# Design review: a minibinder for a YABBY family protein

This site on a plant YABBY family transcription factor asks a binder to cover exposed hydrophobic side chains while also accommodating the charged and polar groups among them. Leucines, methionines and alanines share a largely helical surface with arginine, lysine, glutamine and tyrosine. The structures and outcomes described here are model predictions, plausible but untested by experiment.

Target sequence: MIYCHNYNHVIPCLHCHPHSYIRMVQHLIERCLLLYMNRQQCVKALAKYASIRPCITITVWRELEKENKDFFEAYFQALSLQAFYGHI

Starting binder sequence: MPSREERRRDLDEIFARARERIEREGLSGDDAVGEFEDALSEFASQHGMTLEEALLFMAEEAQQ

Predicted complex (target, then binder):
Amino acid sequence: MIYCHNYNHVIPCLHCHPHSYIRMVQHLIERCLLLYMNRQQCVKALAKYASIRPCITITVWRELEKENKDFFEAYFQALSLQAFYGHI
Amino acid sequence: MPSREERRRDLDEIFARARERIEREGLSGDDAVGEFEDALSEFASQHGMTLEEALLFMAEEAQQ
Repeated sequence: MIYCHNYNHVIPCLHCHPHSYIRMVQHLIERCLLLYMNRQQCVKALAKYASIRPCITITVWRELEKENKDFFEAYFQALSLQAFYGHI
Repeated sequence: MPSREERRRDLDEIFARARERIEREGLSGDDAVGEFEDALSEFASQHGMTLEEALLFMAEEAQQ
């Protein structure tokens, strides 16, 4: 018997609804990507504000990279440009 | 009473504005993490939600 330890019952629990939980993490990562965040920044934000364990965020990020290789290549290129223009 | 579509649009606009601020000001590192928190908090405040309720709204969007 898997017990749900999320007392609020508002946010999906990994034990009770693993697919919904993973999709939430994926969606939150996508929101972080809109803000030009790298993996470490995303891990930090999701741990602090959504109480998501870093290992889960890292795992979902890696799966997104594997499934979306061209996007992430372009994304990291855009991050480099953002850092450059921000110094000027 | 705002519809789900209106709330989704509001969330997208808030994140779009945060993205524009980051681009304009060259924000990085912890500043970008702060923009994420600010965007989430702004959405929650705009609709009378807690952060948990705002996160649930985003999780439900992920199911579509």

The 64-residue binder has three helices. From helix 1, F15 lies against target R31 and L35, D12 forms a salt bridge with R31, and R19 and E23 reach target Y36. From helix 2, F36 meets target C32, L35 and Y49, while D30 pairs with target K44. From helix 3, L55, M58 and A59 cover the area around target M24 and L28.

Mutations always refer to the binder. Each variant is built on and compared with the current lead, initially the starting design.

## 1. E52S and A62P

The predicted binding call for E52S with A62P is essentially no change, so the lead stays. In helix 3, serine gives up a marginal contact with target V10. In the tail, proline loses the alanine's packing against target R23 and H27. New contacts may compensate: binder L40 meets target Y49, and binder E61 forms a salt bridge with target R23.

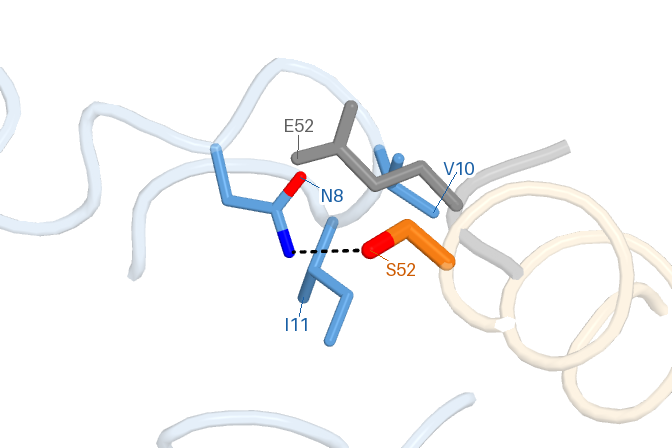
E52S near target N8, V10 and I11, with the old side chain gray, the new one orange and target residues blue. These views use one predicted model apiece and draw its polar contacts as dashes; only those that persist from model to model count as bonds in the text.

## 2. F15E, G26L and Q63E

The expected effect of F15E, G26L and Q63E on affinity is strongly detrimental, and no reliable pose emerges. In the lead, binder F15 covers target R31 and L35, loop residue G26 grazes target Q82 and G86, and Q63 rests on target S20. Putting a carboxylate against leucine is a plausible cost, although it is not tested separately.

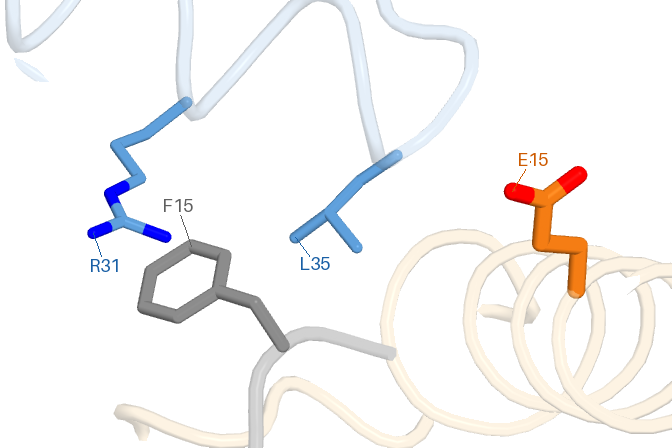
F15E laid onto the earlier design's pose, beside target R31 and L35.

## 3. F15Y, A18M and L56M

Against the current lead, F15Y, A18M and L56M compute as far worse. Binder A18 and L56 only brush target L35 and V10, respectively, while F15 sits within the interface. The added hydroxyl or either methionine could disturb the fit, but the model cannot place the variant well enough to tell.

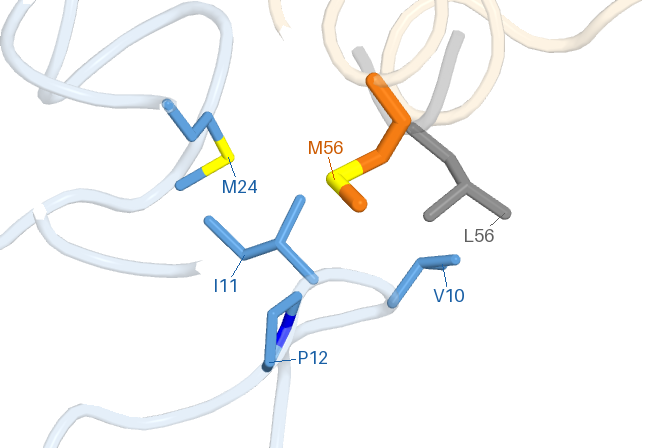
L56M with target V10, I11, P12 and M24.

## 4. E35D, E37I and Q63E

Once E35D, E37I and Q63E are introduced, binding is expected to fall sharply, with no dependable complex to inspect. On helix 2, binder E35 has little contact with target L35, whereas E37 packs against target Y49 and hydrogen bonds to it. Isoleucine cannot supply that bond. The new tail charge near target S20 is also a suspect, since variant 2 shares it.

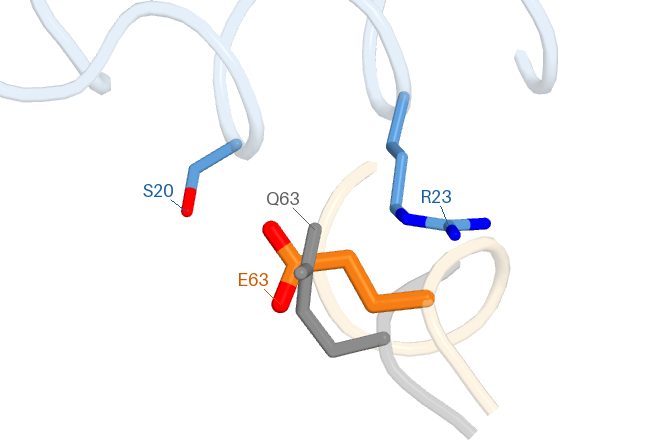
Q63E laid onto the earlier design's pose, near target S20 and R23.

## 5. I22A, L56D and A59E

I22A, L56D and A59E are expected to weaken the complex greatly. Alanine shortens binder I22, which lies against target L35, and helix 3 acquires carboxylates where it faces target V10 and M24. The pose is unresolved, but reduced hydrophobic coverage and charge beside nonpolar groups are both reasonable explanations.

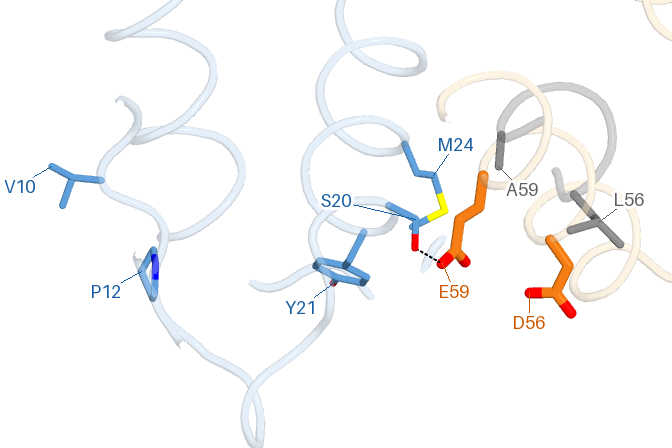
A59E and L56D with target V10, P12, Y21 and M24.

## 6. M58S and A59F

Modelled with the target, the M58S and A59F variant appears a much weaker binder, with no trustworthy placement. Serine probably cannot span target L28 and R31 as binder M58 does. Phenylalanine may also be too large for the space where A59 meets target M24.

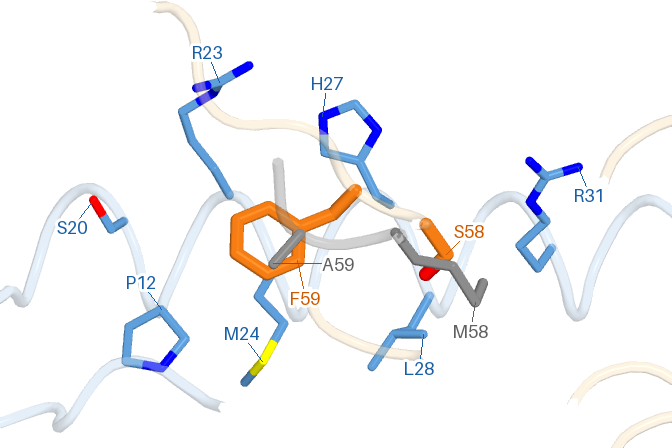
A59F and M58S with target M24, H27, L28 and R31.

## 7. E23A, E35L and E52R

The predicted binding call for E23A, E35L and E52R is a loss. Alanine removes the side chain that lies against target Y36 and hydrogen bonds to it. Binder E35 and E52 only skim target L35 and V10, but the mutations together also make the binder considerably less negative. Without a settled pose, local and overall effects cannot be separated.

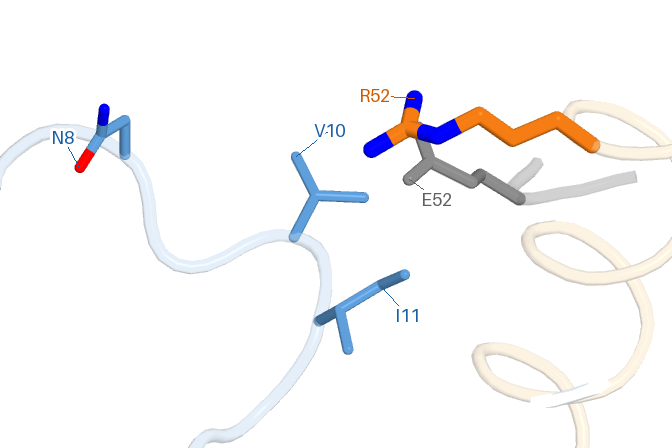
E52R near target N8, V10 and I11.

## 8. R19L, E52V and L55M

The modelled effect of R19L, E52V and L55M on affinity is severely detrimental, and the binder's position becomes uncertain. Binder R19 hydrogen bonds to target Y36 and the backbone of target L34, which a leucine side chain cannot do. L55M may additionally upset packing against target L28 and A50, while E52V alters only a peripheral contact.

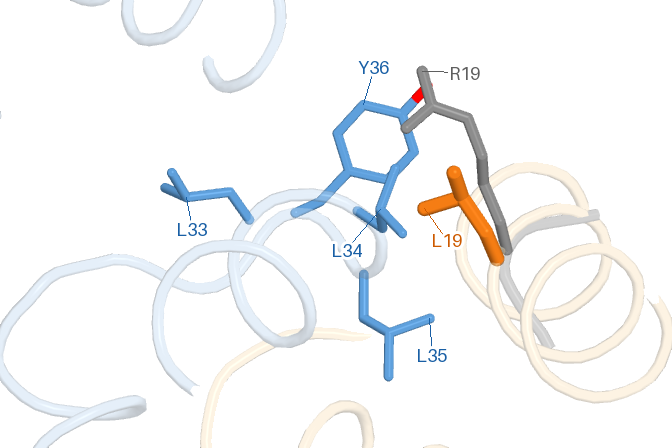
R19L laid onto the earlier design's pose, beside target L33, L34, L35 and Y36.

## 9. F36S and A59W

Relative to the current lead, F36S with A59W is predicted to be far worse. Serine removes the ring covering target C32, L35 and Y49, and tryptophan adds bulk beside target M24. A cavity at one site and crowding at the other would fit the result, though there is no reliable pose to confirm either.

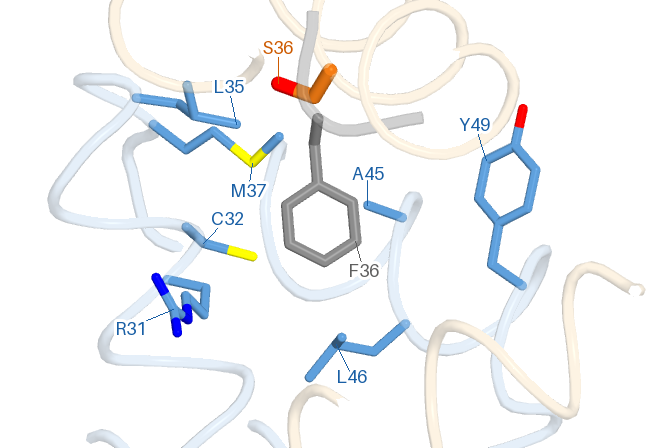
F36S among target C32, L35, M37, A45, L46 and Y49.

## 10. I14L and G29A

With I14L and G29A in place, binding is expected to stay about level, and the starting design remains the lead. Binder position 14 has no lasting target contact with either side chain. Loop residue 29 goes from grazing target Q41 to making a backbone hydrogen bond with it, and binder A59 and Q63 gain contacts with target H27. These additions bring no evident benefit.

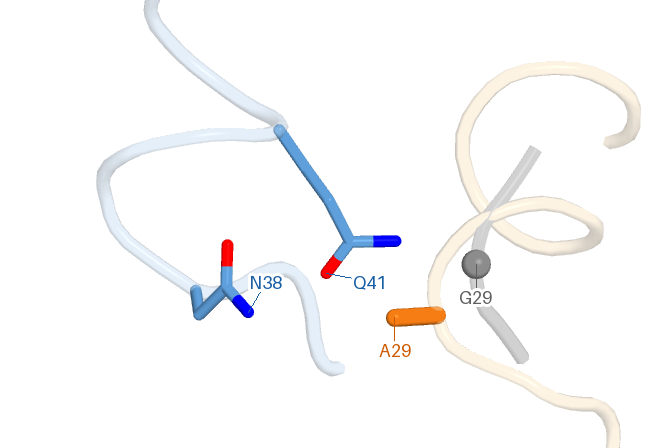
G29A near target N38 and Q41.

## 11. E23R and A32Q

E23R with A32Q is expected to strengthen the complex, and this variant becomes the current lead. Binder A32, on helix 2, scarcely reaches target L35 and M37. Glutamine extends far enough to hydrogen bond with target Q41 and the backbone of target L35 and Y36. Its amide can both donate and accept, which suits this polar rim of a hydrophobic patch.

Binder R23 still lies against target Y36 but lacks the glutamate's hydrogen bond. Elsewhere, binder E52 engages target H9 and the A59 backbone bonds to target H27, while I22 loses its backbone bond to target Q82. The glutamine is the likelier source of the gain, but neither mutation is isolated.

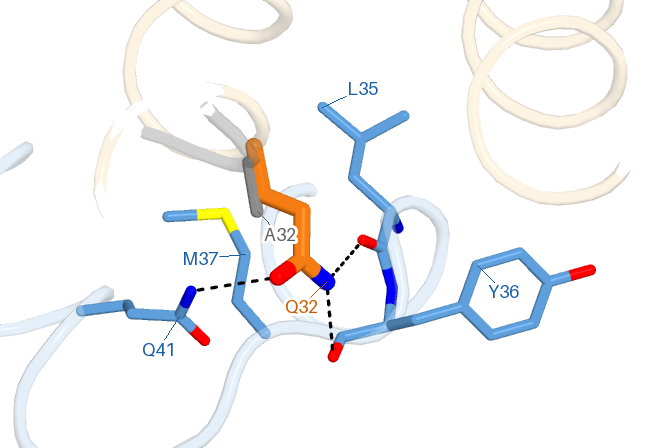
A32Q with target L35, Y36, M37 and Q41.

## 12. D10A, A62P and Q63P

In the modelled complex, the D10A, A62P and Q63P variant appears a stronger binder. It becomes the lead, retaining E23R and A32Q. In the preceding lead, neither tail residue holds a steady contact. Now binder P62 rests on target H27, P63 lies against target E30, R31 and L34, and binder E61 makes a backbone hydrogen bond with R31.

Proline restricts the backbone and offers a nonpolar ring, so the pair may settle the tail against the target helix. Binder position 10 stays out of contact, and the contacts of binder E52 with target H9 and binder L56 with target V10 disappear. A62P also occurs in the neutral variant 1, so any contribution it makes may depend on context.

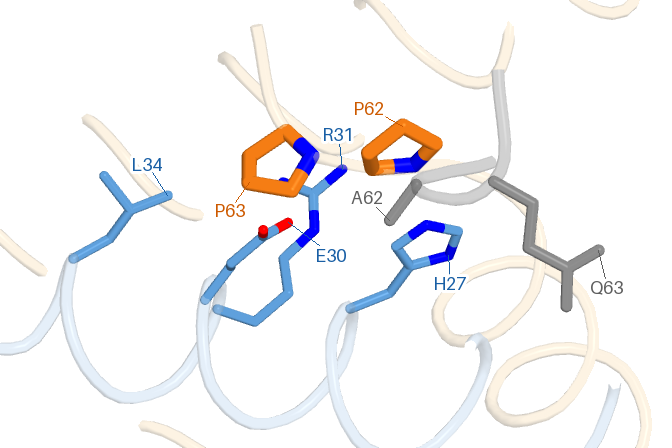
Q63P and A62P beside target H27, E30, R31 and L34, with the old binder laid onto the new pose.

## 13. V33I, L40I and E60S

The predicted binding call for V33I, L40I and E60S is no appreciable change, and none is kept. Binder I33 adds target K44 to the valine's contacts with target Q41 and A45. Binder position 40 remains out of contact and position 60 remains marginal. Binder F36 gains target L46 while L55 loses target L28 and A50, suggesting that packing is simply redistributed.

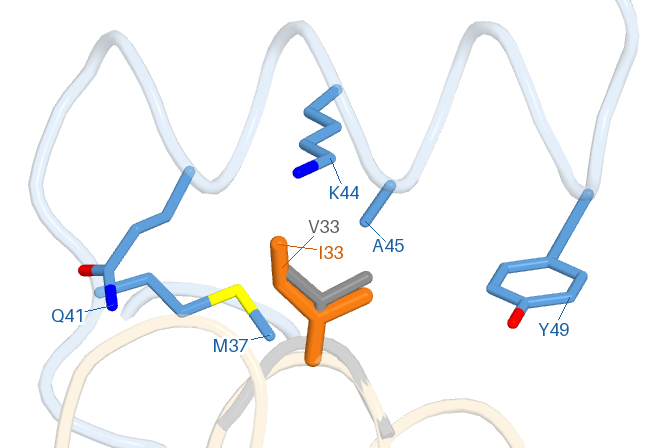
V33I with target M37, Q41, K44, A45 and Y49.

## 14. D12Q, F15Y and P63R

The expected effect of D12Q, F15Y and P63R on affinity is strongly detrimental. Neutral glutamine loses the salt bridge to target R31, and arginine loses the proline's packing on target E30, R31 and L34. Binder E37 also loses its hydrogen bond to target Y49.

Tyrosine keeps the phenylalanine's packing and adds a hydrogen bond to the target R31 backbone, while binder E52 gains contacts with target H9 and I11. The losses seem to outweigh these additions, although tyrosine, shared with variant 3, may carry its own cost.

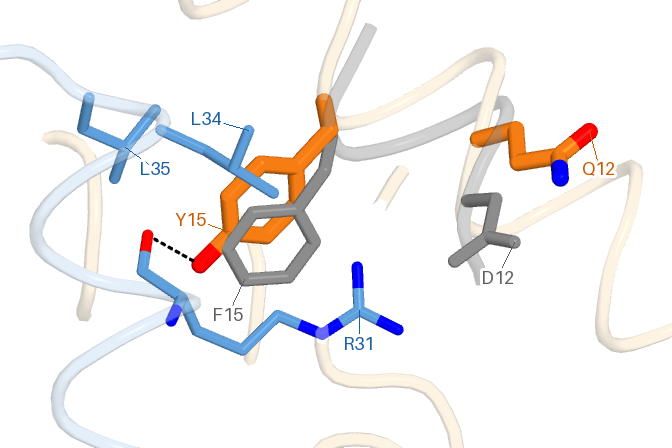
F15Y and D12Q beside target R31, L34 and L35.

## 15. F15N, E35Y and E37S

Compared with the current lead, F15N, E35Y and E37S compute as far worse. Small, polar asparagine hardly reaches target R31, L34 and L35, all of which phenylalanine covers. Binder Y35 stays marginal, and S37 preserves both packing and hydrogen bonding with target Y49. Losing the ring at position 15 is therefore the most plausible cause. New contacts from binder L27 to target Q82 and binder M58 to target R31 do not make up the difference.

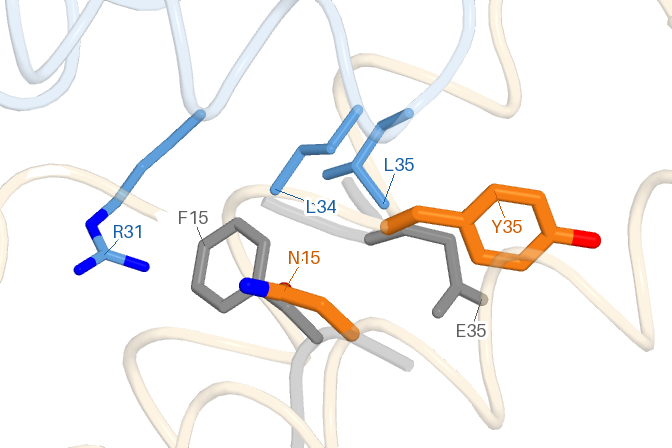
F15N and E35Y beside target R31, L34 and L35.

## 16. R19K, Q32W and P63E

Once R19K, Q32W and P63E are made, binding is expected to drop steeply, so the lead is retained. No credible pose is available, leaving only the old contacts as a guide. Lysine keeps the charge but lacks the arginine geometry that links target L34 and Y36. Tryptophan is unlikely to reproduce the glutamine's hydrogen bonds, and glutamate replaces a packed proline with negative charge near target E30.

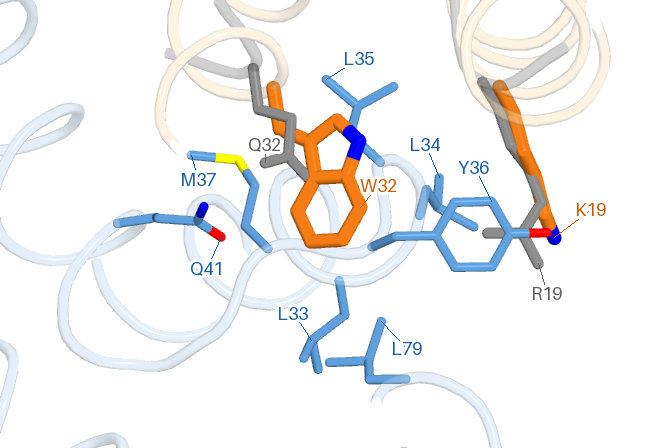
Q32W and R19K with target L34, L35, Y36, M37 and Q41.

## The final design

Variant 12 is the best overall, carrying D10A, E23R, A32Q, A62P and Q63P. It is predicted to bind far better than the starting design, and its interface is modelled with confidence.

Final binder sequence: MPSREERRRALDEIFARARERIRREGLSGDDQVGEFEDALSEFASQHGMTLEEALLFMAEEPPQ

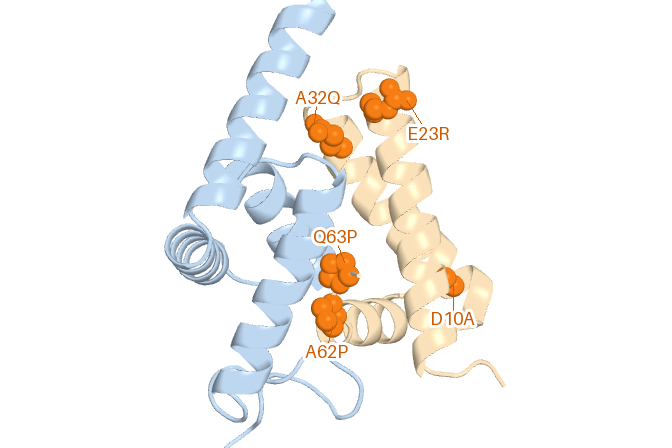
The final complex, with the target pale blue, the binder pale orange and side chains that differ from the start as orange spheres.

## What this target wants from a binder

Because every variant combines mutations, preferences at single positions are inferences. The predictions favor a hydrophobic centre, with binder F15 on target R31, L34 and L35, and binder F36 on target C32, L35, A45 and Y49. Binder I22, L55 and M58 extend that coverage, alongside a small alanine at 59 and valine or isoleucine at 33.

Around this centre, they favor polar groups with specific partners: binder D12 and D30 for target R31 and K44, binder R19 and Q32 for the target's L34 to Y36 segment, and a hydrogen-bonding side chain at 37 for target Y49. Prolines at binder positions 62 and 63 appear to suit the surface from target H27 to L34.

The predictions disfavor variants that replace either central phenylalanine with a more polar residue, put bulk or charge at 59, or give up D12, R19, Q32 or P63. An added contact alone is no assurance of better predicted binding.